User: What is the target, and where does the binder sit on it?

Advisor: The target is a RelE/ParE family toxin from a type II toxin-antitoxin system in Bacteroidota. The modelled site spans a strand and helices near its N terminus, a loop further along the chain, and its C-terminal helix.

User: The target sequence is: MEKRFEVVFLEQAIDFMSKVDKKAKAKIYYNLDKAKLGLDPKLFKKLTDDIWEFRTKYAGLQYRLFAFWDRTGKTETLVILTHGMVKKTDKVPKAEIEKAKQIRTEYFEQ

The starting minibinder, 65 residues long, is: DAADERTLRWGRYMARRASDPAVRRRLRRLLRQFARASGAEHRRVARQILRVLRAYQRDYLRGYQ

Predicted starting complex, target first:
Amino acid sequence: MEKRFEVVFLEQAIDFMSKVDKKAKAKIYYNLDKAKLGLDPKLFKKLTDDIWEFRTKYAGLQYRLFAFWDRTGKTETLVILTHGMVKKTDKVPKAEIEKAKQIRTEYFEQ
Amino acid sequence: DAADERTLRWGRYMARRASDPAVRRRLRRLLRQFARASGAEHRRVARQILRVLRAYQRDYLRGYQ
Repeated sequence: MEKRFEVVFLEQAIDFMSKVDKKAKAKIYYNLDKAKLGLDPKLFKKLTDDIWEFRTKYAGLQYRLFAFWDRTGKTETLVILTHGMVKKTDKVPKAEIEKAKQIRTEYFEQ
Repeated sequence: DAADERTLRWGRYMARRASDPAVRRRLRRLLRQFARASGAEHRRVARQILRVLRAYQRDYLRGYQ
């Protein structure tokens, strides 16, 4: 009920979710809701000064949704989801972080 | 409020990037109306932009609360 932020999905995040298996998608949504309530801080972690990630493990796969904050509003804080990936290695590729940064720049571009 | 600067940023982004050309076209039209509007019309058009964005997101994120 007392959410810390709301979530907005940009096009590439919507596209990613459209391709995720139904059960994995449900787990991702469940974890987003938990993170919005501050219930499990491991679910939403900072990657850089500007870019954050939502983390979900399901059926042996590790899902990542990349995000940034938009705190420019007067009343509520938004977390803007840029895109997602299935993590295959121990590290998030630098290219994915750079992609999130580029989307953030475009989002704030007037 | 639907006139929130964040709604406009979201709207401008999706006017360029939404995969549905009808959604892009409608958002572009509404953004032009917003640029010309003032007073109560300004808020009315911003609310329309938000409705389009929410409907698009709902259609593709079925199952998200």

How are replacements in the binder judged?

Advisor: Each step is made on the best design so far and compared with it. All structures and outcomes are computed, not measured.

User: The first step is L to M at position 61, in helix 3, where the leucine rests against target F9, M17 and Y29. What happens?

Advisor: Computed binding stays about level, so L61 remains. Methionine still meets target F9 and Y29, trades M17 for I14, and hydrogen bonds to Y29 through its backbone. This patch seems to accept either hydrophobic side chain.

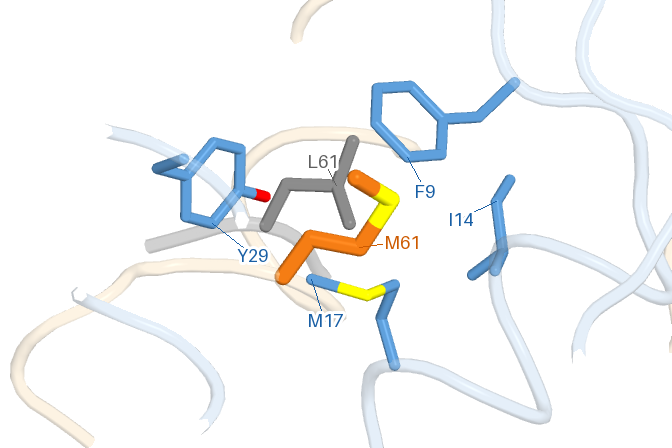
L to M at position 61 near target F9, I14, M17 and Y29, with the old side chain gray, the new one orange and target residues blue. Dashes in these pictures mark polar contacts in a single prediction; the text follows the consensus of the predictions, so the two can differ.

User: What about A to K at position 18, a loop residue that only grazes target E11?

Advisor: Computed binding goes down sharply, and A18 stays. Lysine also just brushes E11, while binder Y56 loses its hydrogen bond to that residue and binder Y13 leaves target I103. The lysine's own contacts explain little; its bulk may shift how the binder sits.

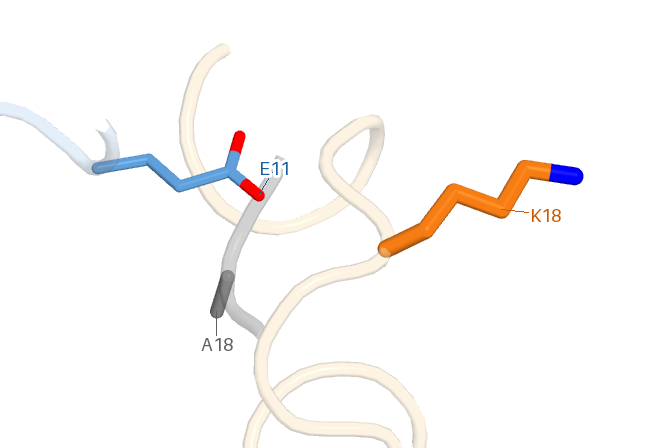
A to K at position 18 near target E11, with the old binder laid onto the new pose.

User: In helix 1, binder Y13 lies against target L10, I103, E106 and Y107. How does Y to L at position 13 fare?

Advisor: It lowers computed binding and is dropped. Leucine keeps the other neighbours but no longer reaches I103. A broad aromatic ring probably covers this surface better.

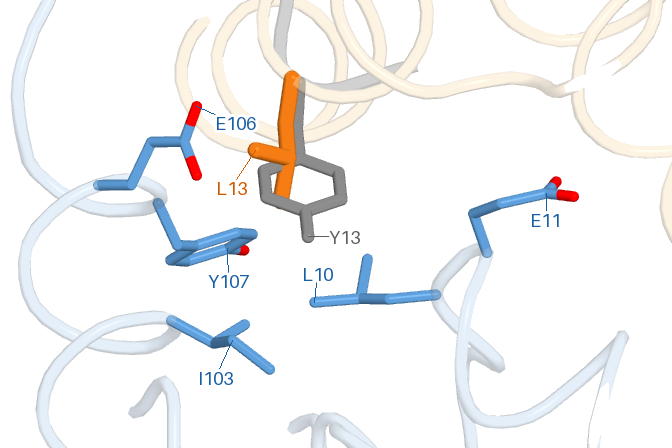
Y to L at position 13 among target L10, I103, E106 and Y107.

User: Next come Y to K at position 56 and L to P at position 61 together. The tyrosine touches target E11 and I14, hydrogen bonding to E11, and the leucine meets target F9, M17 and Y29.

Advisor: Computed binding goes down, so neither is kept. Lysine retains only target I14, and proline has no lasting contact. The lost hydrogen bond, reduced packing and proline's tendency to break helices could all contribute, but this step cannot separate them.

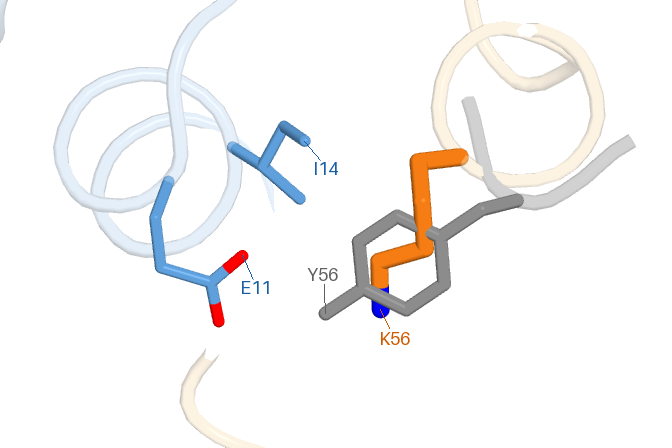
Y to K at position 56 beside target E11 and I14.

User: Binder Q57, in helix 3, leans on target F9 and hydrogen bonds to its backbone. What does Q to W at position 57 do?

Advisor: It brings a large fall in computed binding, and Q57 stays. Tryptophan still touches F9 but lacks the hydrogen bond. Its rigid, bulky ring may fit poorly where a slim amide can approach the target's strand.

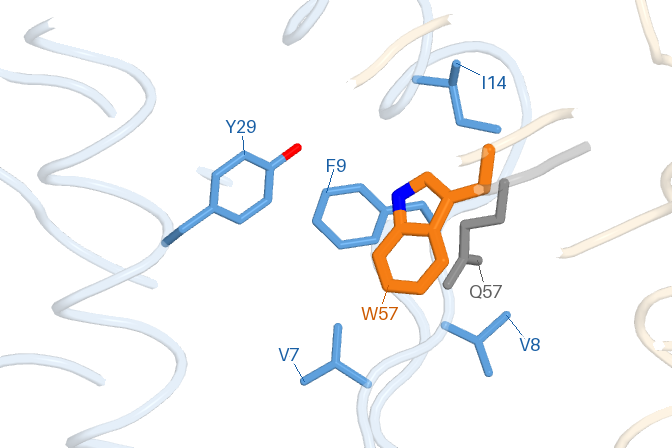
Q to W at position 57 near target V8, F9, I14 and Y29.

User: And Y to R at position 60, where the helix 3 tyrosine sits against target I14?

Advisor: Computed binding goes up by a wide margin, making this the best design so far. Arginine keeps the I14 contact and adds salt bridges to target E11 and D15. It likely suits the spot because its hydrocarbon stem covers the isoleucine while its positive tip reaches the acids.

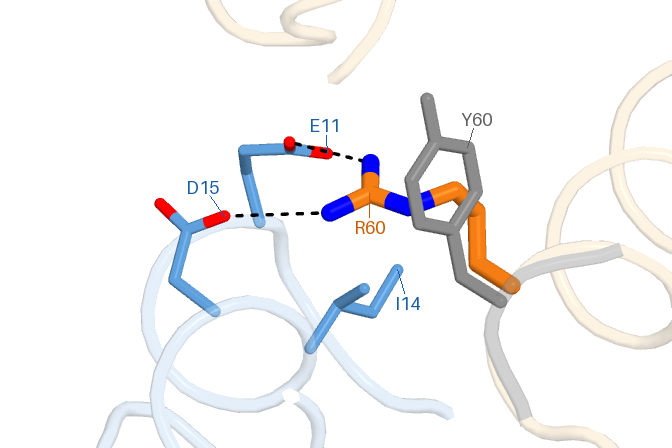
Y to R at position 60 with target E11, I14 and D15.

User: Binder R16, in helix 1, forms a salt bridge with target E106. What follows from R to K at position 16?

Advisor: There is little change in computed binding, and R16 is retained. Lysine gives up the bridge and merely skims target Q110, which suggests that the bridge contributes little.

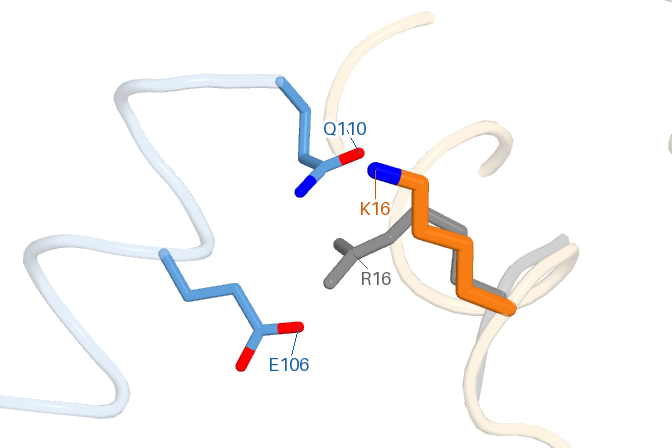
R to K at position 16 near target E106 and Q110.

User: Suppose R to V at position 12 comes with R to T at position 16. The first arginine grazes target Q110, and the second pairs with target E106.

Advisor: The pair sends computed binding down and is set aside. Valine settles against Q110, threonine finds no stable partner, and binder Y13 loses target I103. Both new residues are beta-branched and may weaken helix 1, and positive charge is lost near an acidic residue, but neither replacement can be singled out.

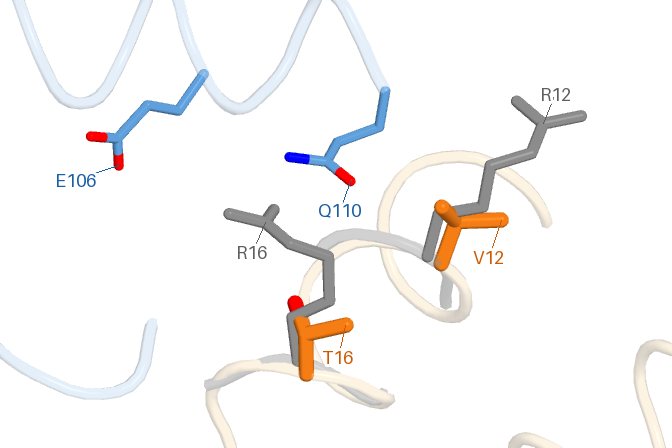
R to V at position 12 and R to T at position 16 near target E106 and Q110.

User: How about R to N at position 6 with Q to L at position 57? The helix 1 arginine lies along target D70, E76 and L78, and the glutamine touches target F9 and bonds to its backbone.

Advisor: Computed binding holds roughly steady, so neither is carried forward. Asparagine bonds to the backbone of target E76 and touches L78, while leucine meets target I14. Binder D4 gains backbone partners in target K74 and T75, but binder R9 loses its links to target D70 and T72. Gains may offset losses. The bond to F9 disappears here too, so its loss alone may not explain the tryptophan result.

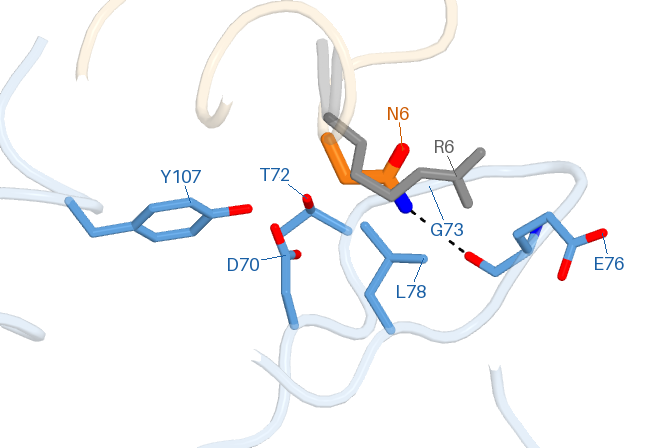
R to N at position 6 near target D70, E76 and L78.

User: Binder L61 now touches target F9, I14 and M17. What comes of L to I at position 61?

Advisor: Computed binding is much the same, and leucine stays. Isoleucine contacts target I14, M17, K25 and Y29, with a backbone hydrogen bond to K25, but leaves F9. Binder Q57 also loses its bond to F9. This looks like an even exchange within the hydrophobic patch.

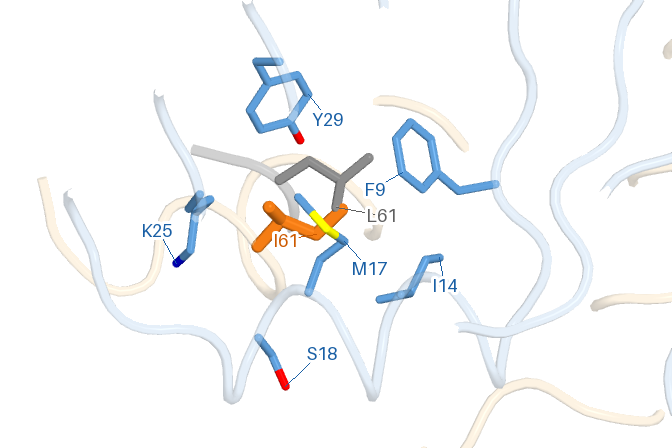
L to I at position 61 among target F9, I14, M17, K25 and Y29.

User: The binder's loop residue S19 hydrogen bonds to target E11 through both backbone and side chain. What about S to Q at position 19?

Advisor: That hardly moves computed binding, so S19 remains. Glutamine rests against E11 without either bond. Perhaps those bonds add little because water competes for the same groups.

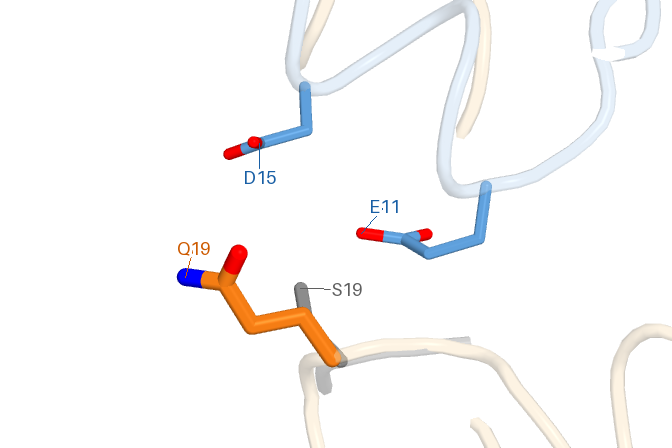
S to Q at position 19 near target E11 and D15.

User: Next is A to D at position 3, early in helix 1, where alanine has no lasting contact with the target.

Advisor: Computed binding goes up, and this becomes the best design so far. Aspartate nestles against target K74 and T75, hydrogen bonding to both backbones and to the T75 side chain. Binder D1 also gains a salt bridge to K74. A short carboxylate is a good acceptor for loop amides, so it probably anchors this end of the helix.

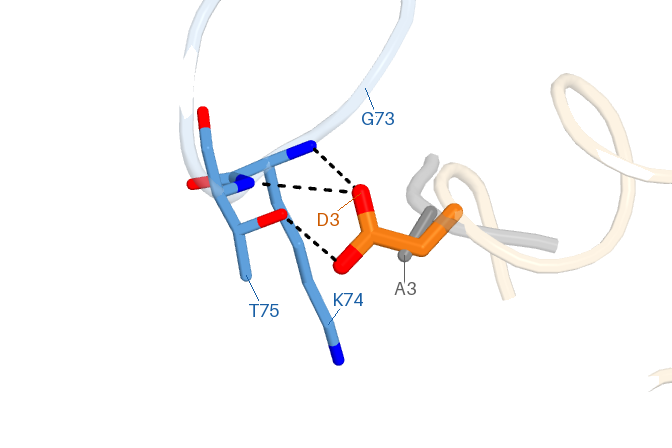
A to D at position 3 beside target G73, K74 and T75.

User: What if Y to W at position 13 accompanies R to K at position 16? The tyrosine covers target L10, I103, E106 and Y107, while the arginine pairs with E106 and now bonds to target Q110.

Advisor: Computed binding is essentially unchanged, and neither is adopted. Tryptophan keeps the tyrosine's neighbours and adds packing and a backbone hydrogen bond to Q110, which lysine only brushes. Position 13 appears to have room for a larger aromatic ring.

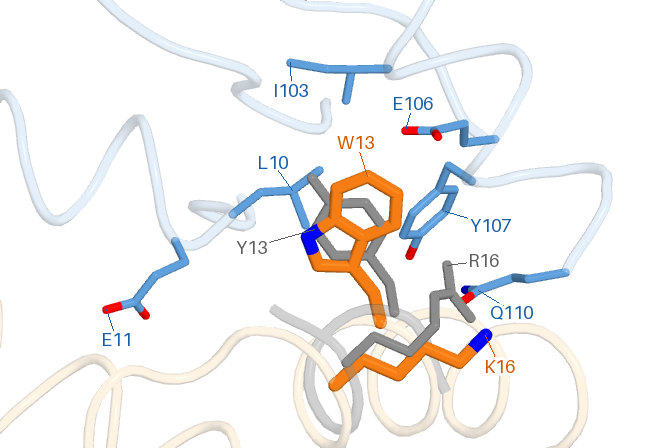
Y to W at position 13 and R to K at position 16 near target L10, I103, E106, Y107 and Q110.

User: And R to K at position 16 alone in this design, starting from those same links to target E106 and Q110?

Advisor: Again computed binding stays level, and R16 remains. Lysine keeps only a faint touch on Q110, and binder Y13 slips off target I103. This suggests that lysine is not masking a sizeable benefit from tryptophan in the previous step.

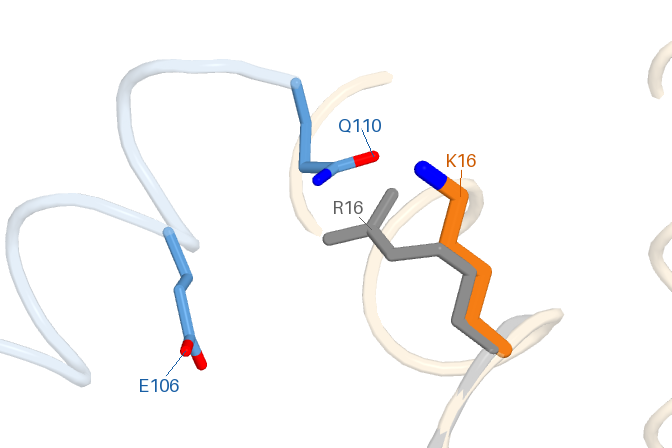
R to K at position 16 beside target E106 and Q110.

User: What about R to Y at position 58, in helix 3, with R to G at position 62, in the following loop? Neither arginine has a persistent target contact.

Advisor: Together they raise computed binding, and both enter the best design so far. Neither new residue holds on to the target either. Binder Y64 gains contact with target D33, while binder R16 loses its bonds to target E106 and Q110. The contacts do not clearly explain the gain. Glycine might let the tail settle differently, but neither replacement is tested alone.

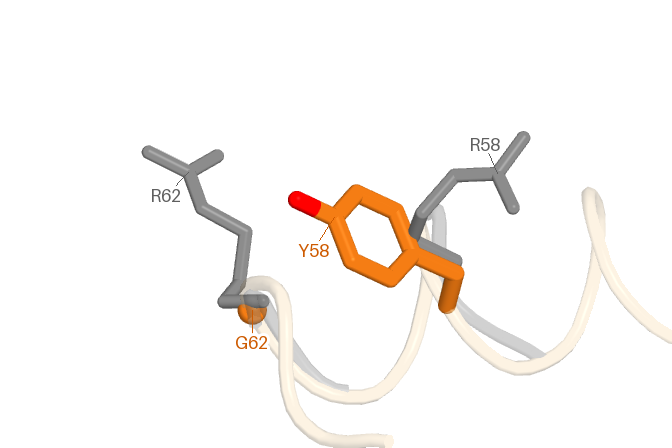
R to Y at position 58 and R to G at position 62, with no target residue close enough to be drawn.

User: Binder R6 now lies against target D70, G73 and L78 and bonds to the backbone of E76. What does R to E at position 6 do?

Advisor: Computed binding barely shifts, so R6 stays. Glutamate still touches target G73 and L78 and bonds to the G73 backbone, but brings a like charge near D70. Binder D1 loses its salt bridge, while binder R16 regains one and binder W10 reaches target Y107. These changes may roughly cancel.

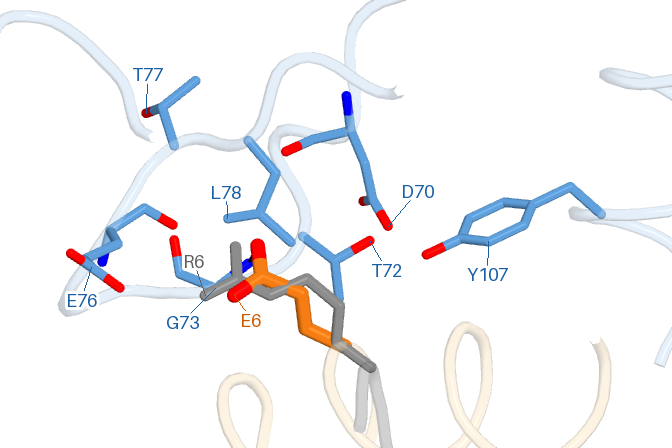
R to E at position 6 near target D70, G73, E76 and L78.

User: Which design comes out best overall?

Advisor: It carries A to D at position 3, R to Y at position 58, Y to R at position 60 and R to G at position 62. Its computed binding is far above that of the start, and its interface is predicted with confidence.

Its sequence is: DADDERTLRWGRYMARRASDPAVRRRLRRLLRQFARASGAEHRRVARQILRVLRAYQYDRLGGYQ

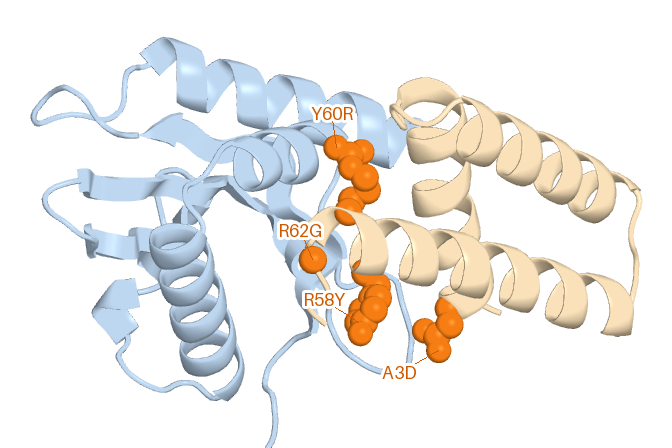
The whole final complex, with the target pale blue, the binder pale orange and side chains that differ from the start as orange spheres.

User: So what does this target want from a binder?

Advisor: The predictions favor arginine at binder position 60, spanning target I14 and the acids E11 and D15, and aspartate at position 3, gripping the target loop at K74 and T75. They also favor an aromatic ring at position 13, against target L10 and Y107, and a hydrophobic side chain at 61, where leucine, methionine and isoleucine fare alike. Tyrosine at 58 and glycine at 62 are favored as a pair, for unclear reasons. Binder R9, R17, Y56 and Y64 also line the modelled interface, though none is replaced alone.

Binder positions 6, 16 and 19 tolerate the single replacements tried. The predictions argue most strongly against lysine in place of the small alanine at 18 and tryptophan in place of the slender glutamine at 57. They also disfavor leucine at 13, lysine at 56 combined with proline at 61, and valine at 12 combined with threonine at 16.